Q: The target is a bacterial DUF86 domain-containing protein.

Target sequence: MSKHDYRVTLRQIEEYAGRAQEICAGKTLDELVGDWQATLALERALEILGEAVKRLPNDLRNRYTQVEWRAIAGMRDRLIHGYDSIKHEILWNAVHEQLPTLQVTIQQMLDDLESDDTR

Starting binder: SEERKEAIEIVERLIKRHSAMTALNIVYFMGDPAVAPVALELFVQKKEEGDPAYQELFKTFSEEELREILGLN

Structure prediction before any mutation:
Amino acid sequence: MSKHDYRVTLRQIEEYAGRAQEICAGKTLDELVGDWQATLALERALEILGEAVKRLPNDLRNRYTQVEWRAIAGMRDRLIHGYDSIKHEILWNAVHEQLPTLQVTIQQMLDDLESDDTR
Amino acid sequence: SEERKEAIEIVERLIKRHSAMTALNIVYFMGDPAVAPVALELFVQKKEEGDPAYQELFKTFSEEELREILGLN
């Protein structure tokens, strides 16, 4: 993956992290669990997010250790199993506890790549 | 073993950096068969040491439920 591909991948991560947060916005956990359409949309958004993270080089990810990259990358594999209500609590926690740090970090990574290009 | 030593370091970092629920969530999504059993061991140890966050975790999930979540059954 070239440096240009990294930007495309980083913007996809930013987009789908934002979509996951938007799906959960204004909901309680109980409201999410009771809304099967929102739950399916959230699962798909997190799946796409996890796949995009897998495409980032380990060298790049290792420069931003504030993000739990292995957990985010693993979301797809865990989401393909049909799970009960415990899965929704885990998804809820991921959105609220991991995605804000991810989004700030993605913007930092995009800014860093722009600086490297102008040098 | 070296694999177990690495797993302990990973889990200790997660316990230090995150809430108990978030540490569990991260281990769940990692899906690493070397990490999951060590995580359960260390979470139990934190509860037995009296750590309030881990005592609360084990009120939310029984040890049996945590094994199921982590794929250890």

A: All structures and binding changes discussed here come from computer predictions, not measurements.

Q: The first candidate carries F29E, in the binder's second helix. How does it fare?

A: It is predicted to bind far more weakly. F29 rests against the target's A71, M75, R78 and I90, and with glutamate there, the binder has no reliable placement. The likely cause is that a charged group cannot replace a ring on this largely nonpolar surface. The starting design remains the baseline.

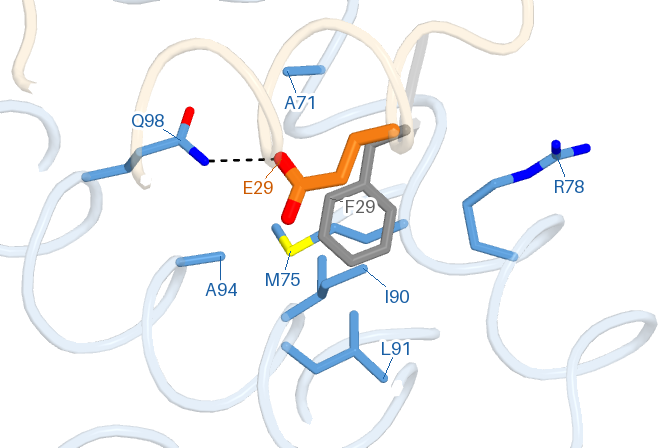
F29E beside target A71, M75, R78 and I90, with the old side chain gray, the new one orange and target residues blue. Dashes in these pictures mark polar contacts in a single prediction; only those that persist from model to model count as bonds in the text.

Q: What about M30E, one position along?

A: The computed effect is about neutral, so the baseline stays. Glutamate lies against the target's R70 and A71 as methionine does, and binder F29 adds a contact with target G74. The new charge sits near the target's E68, however, and that repulsion may offset any benefit from nearby R70.

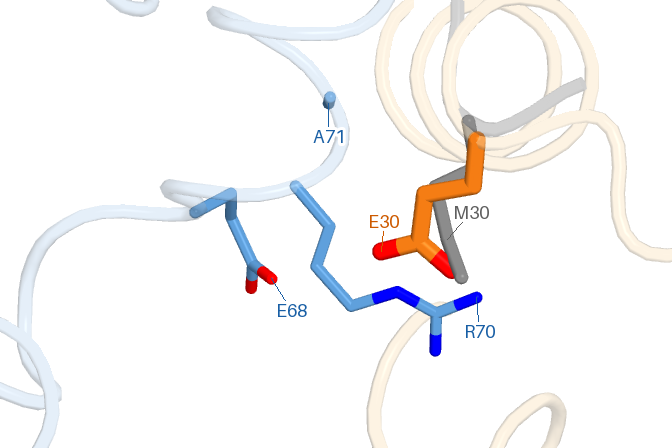
M30E with target E68, R70 and A71.

Q: And the opposite charge, M30K?

A: That is computed to be strongly unfavorable. Methionine's contacts with target R70 and A71 give way to an uncertain binding arrangement. Since glutamate is tolerated here, a plausible explanation is repulsion between lysine and the positive R70.

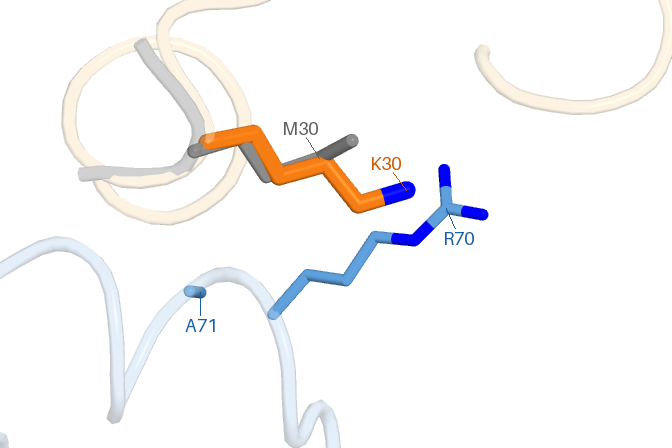
M30K with target R70 and A71.

Q: What does Y28D do in the same helix?

A: This candidate is predicted to bind more weakly. Binder Y28 lies against target R78 and I90, and its backbone hydrogen-bonds to R78. Aspartate keeps that bond and adds a salt bridge to R78, but loses the ring's packing. Binder F29 also reaches target A94, yet these gains apparently cannot replace the ring.

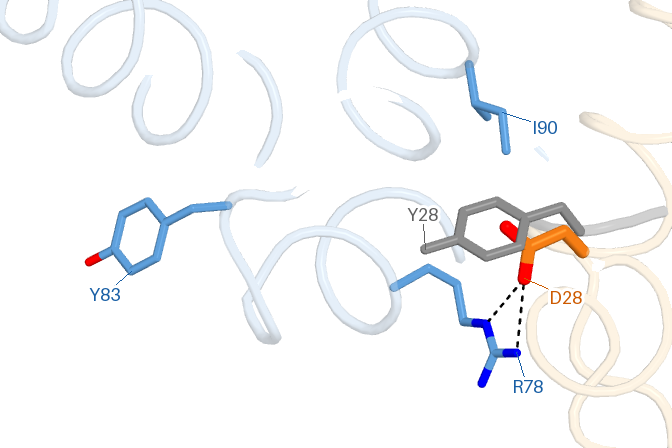
Y28D with target R78, Y83 and I90.

Q: How does Y28F compare?

A: It is predicted to bind more tightly and becomes the baseline. Phenylalanine keeps tyrosine's contacts with target R78 and I90 and adds I86. Binder F29 now touches target L79, although binder N25 loses its hydrogen bond to target N93. Removing the hydroxyl probably lets the ring settle better among the nonpolar side chains.

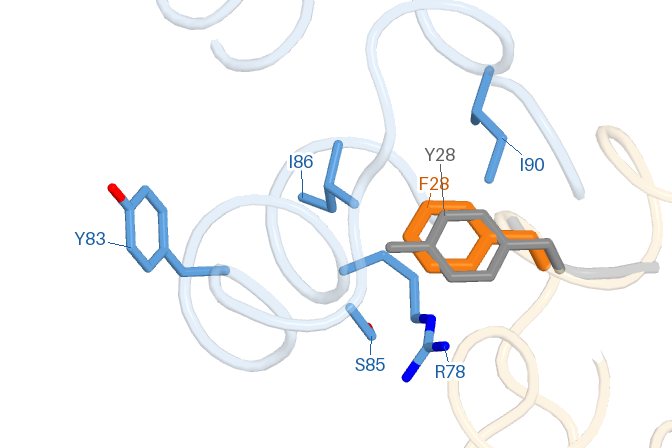
Y28F with target R78, I86 and I90.

Q: What happens with F28I on that baseline?

A: The mutation is computed to be unfavorable. Isoleucine retains the backbone bond to target R78 but loses the packing against R78, I86 and I90, even as binder N25 regains its bond to target N93. Being hydrophobic seems insufficient without the ring's reach and flat face.

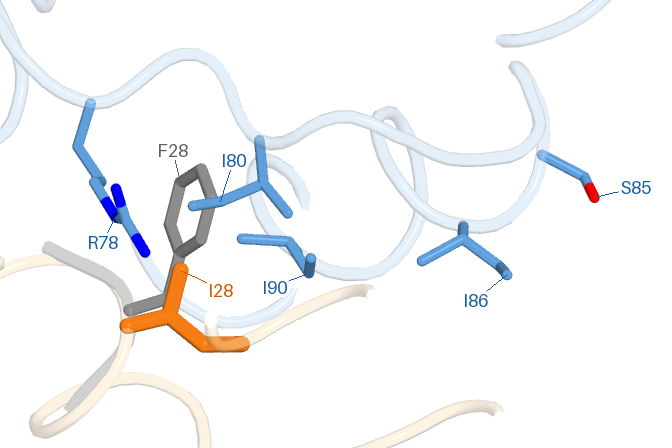
F28I with target R78, I86 and I90.

Q: What does F29E do with F28 now beside it?

A: Again, predicted binding is much weaker. The ring's contacts with target A71, M75, R78, L79 and I90 are gone, and no dependable pose emerges. The neighboring phenylalanine evidently cannot make up for a charge at position 29.

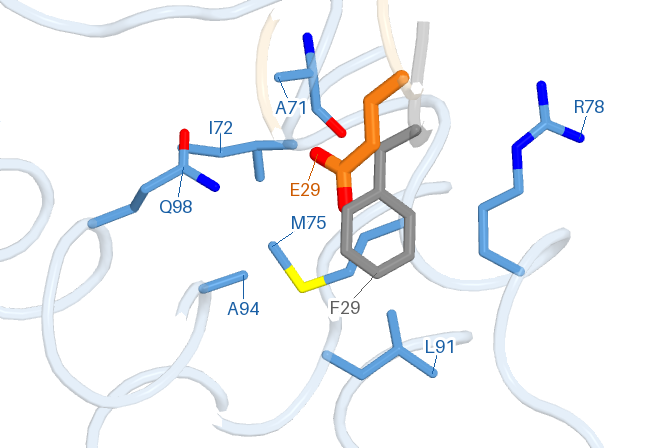
F29E with target A71, M75 and R78.

Q: What comes of pairing L14N, in the first helix, with F28V?

A: The pair is predicted to bind more weakly. Where leucine only grazes target E68, asparagine sits against it and forms a hydrogen bond. Valine, though, gives up phenylalanine's packing and backbone bond, scarcely reaching target R78. The binder shifts: its H18 leaves target E68, and its T22 switches from target N93 to E97. Losing the ring is a plausible cause, given F28I, but the two mutations are not separated.

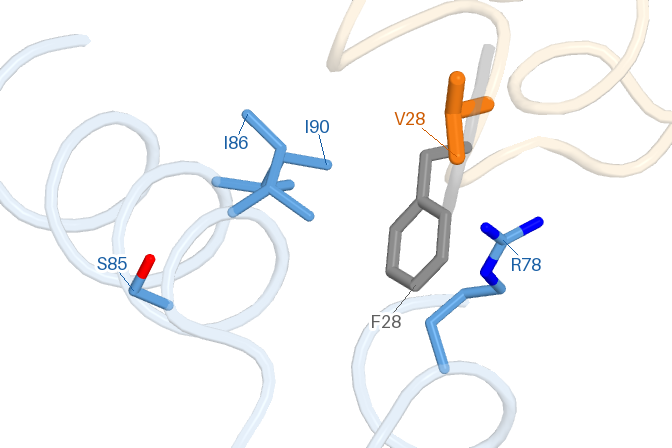
F28V, from the L14N and F28V candidate, with target R78, I86 and I90.

Q: And G31E, in a loop, together with I69F, in the fifth helix?

A: Together they are computed to be unfavorable. Glycine hardly meets target R78, whereas glutamate forms a salt bridge with it but also approaches the negative target D77. At binder position 69, phenylalanine keeps target I90, trades K87 for I86 and loses the backbone bond to R78. The repulsion, the lost bond or both could be responsible.

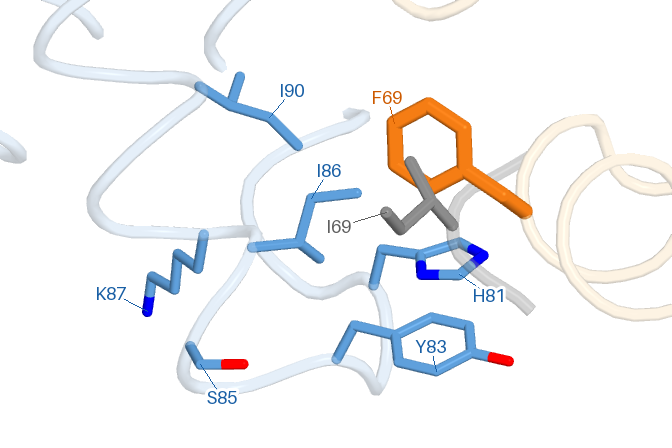
I69F, from the G31E and I69F candidate, with target I86, K87 and I90.

Q: How does the binder take F29Y?

A: It is predicted to bind far more weakly, which the contacts alone do not explain. Tyrosine keeps all of phenylalanine's partners, adds target A94 and hydrogen-bonds to the backbone of target I90. Perhaps fitting a hydroxyl into this nonpolar site costs more than the bond returns.

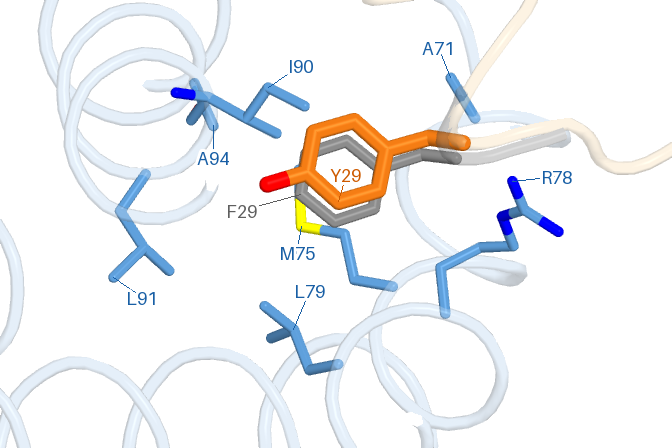
F29Y with target A71, M75, L79, I90 and A94.

Q: What about F29Q at the same position?

A: The computed effect is strongly unfavorable. Glutamine still touches target A71 and I90 and hydrogen-bonds to Q98, but loses M75, R78 and L79. Binder H18 also stops packing against target E68. Even an uncharged polar group seems a poor substitute for the ring.

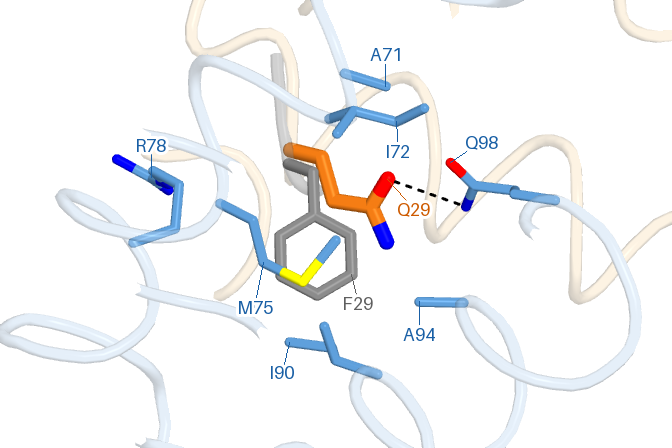
F29Q with target A71, M75, I90 and Q98.

Q: How do M21T and F29I, both in the second helix, fare together?

A: This candidate is predicted to bind much more weakly. Methionine lies across target E89, I90 and N93, while threonine finds no lasting partner. Isoleucine keeps target A71, M75 and R78 but exchanges L79 and I90 for L91 and A94. The binder moves, with its T22 and N25 leaving target N93 for E97. Both mutations remove contact with I90, which may matter, but neither can be singled out.

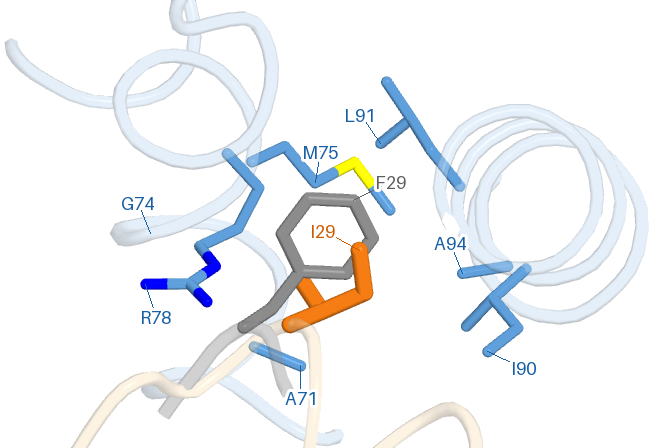
F29I, from the M21T and F29I candidate, with target A71, M75, I90 and L91.

Q: What does F28W give?

A: It is computed to be highly unfavorable. Tryptophan makes the same contacts as phenylalanine, with target R78, I86 and I90, so these offer no explanation. Binder F29 does trade target L79 for L91, hinting that the larger ring disturbs its neighbor.

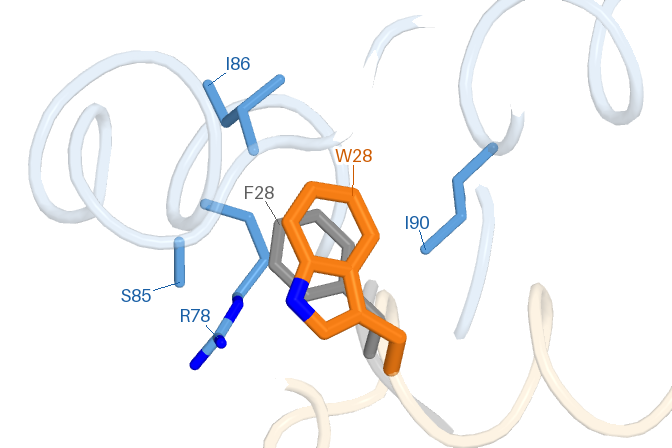
F28W with target R78, I86 and I90.

Q: What about H18Y, in the loop after the first helix, with the binder's own E68T, in the fifth?

A: The pair is predicted to bind more tightly, and both mutations enter the baseline. Like histidine, Y18 lies against the target's E68 and hydrogen-bonds to it. At binder position 68, glutamate only brushes target S85, while threonine rests on target Y83. The gain could come from that contact, the removed charge or a better fit of tyrosine, so the credit stays with the pair.

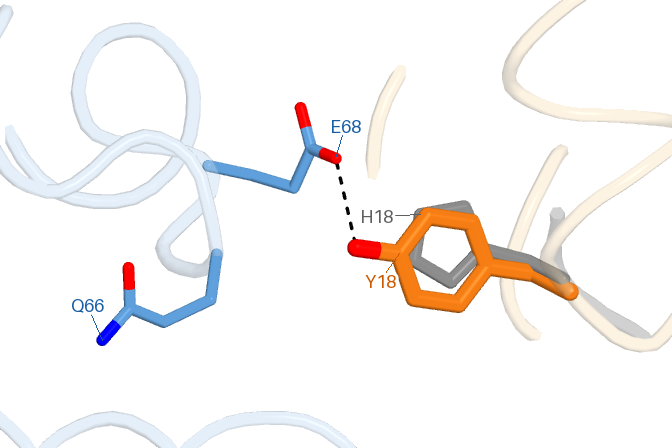
H18Y, from the H18Y and E68T candidate, with target Q66 and E68.

Q: What happens when F29Y and M30E are combined on this baseline?

A: Predicted binding is far weaker. Y29 keeps target A71, M75 and I90 and adds G74, but loses R78 and L79. Binder E30 forms a salt bridge with target R70 while giving up A71, and binder I69 loses its backbone bond to target R78. The earlier single mutations point to tyrosine as the likelier cause.

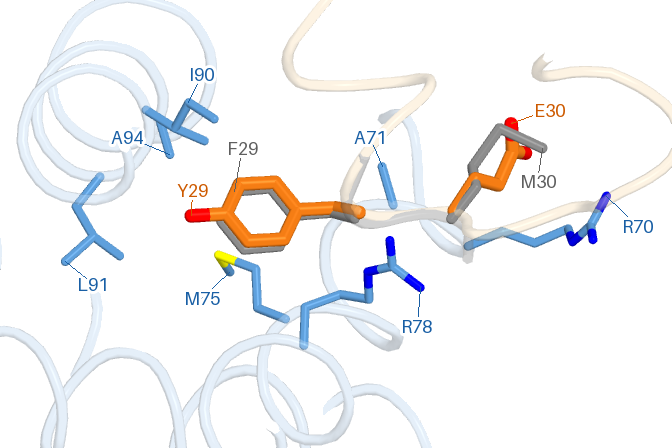
F29Y and M30E with target R70, A71, M75, R78 and I90.

Q: And N25T, in the second helix?

A: It is computed to be favorable and joins the baseline. Asparagine touches target I90 and N93 and hydrogen-bonds to Q98 and the backbone of I90. Threonine replaces those bonds with one to N93, keeps the packing and extends it to A94. Nearby, binder M21 gains target I90, while binder F29 loses target R78. Threonine's methyl and hydroxyl probably suit this partly nonpolar, partly polar spot.

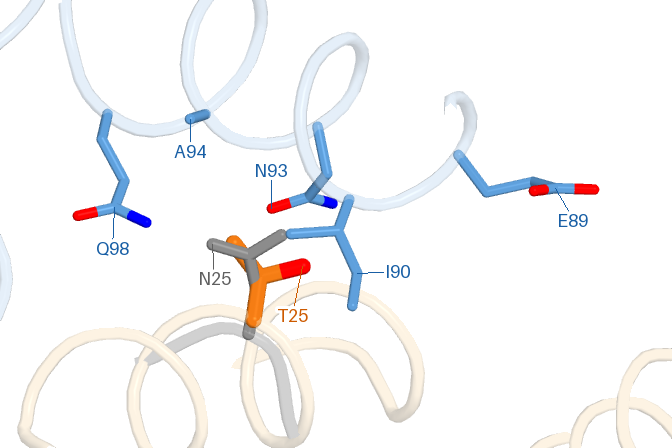
N25T with target I90, N93, A94 and Q98.

Q: Which design comes out best overall?

A: The one carrying H18Y, N25T, Y28F and E68T. It is predicted to bind far more tightly than the starting design, and its modelled interface is a confident one.

Final binder: SEERKEAIEIVERLIKRYSAMTALTIVFFMGDPAVAPVALELFVQKKEEGDPAYQELFKTFSEEELRTILGLN

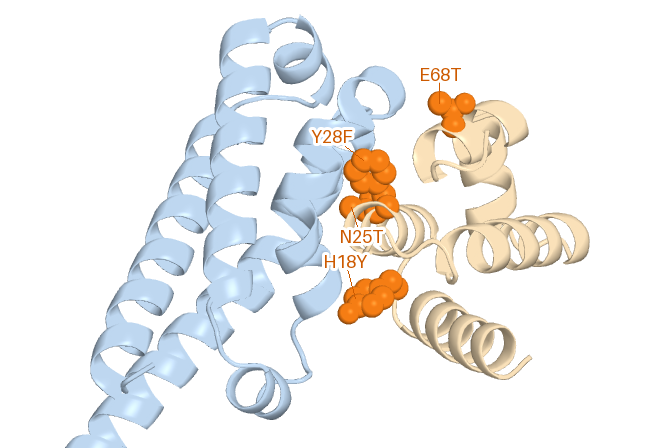
The final complex, with the target pale blue, the binder pale orange and the side chains that differ from the start as orange spheres.

Q: What does this target want from a binder?

A: The predictions favor a nonpolar core on the binder's second helix. Phenylalanine is preferred at position 29, against target A71, M75, L79 and I90, and at position 28, against target R78 and I90. Threonine suits position 25, where it packs and hydrogen-bonds to target N93. Binder M21 and I26 extend the nonpolar surface, and position 30 accepts methionine or glutamate beside target R70.

Polar contacts surround that core. Binder R13, R17 and Y18 engage target E68, binder T22 bonds to target N93, and binder D32 pairs with target R70, although the arginines, T22 and D32 are never varied. Binder I69 offers its backbone to target R78, and binder T68, beside target S85 in the final design, is supported only together with Y18.

The predictions disfavor charged or polar groups at position 29, even tyrosine's hydroxyl, as well as smaller side chains or tryptophan at 28 and lysine at 30. They also argue against giving up either phenylalanine's fit for an extra salt bridge or hydrogen bond.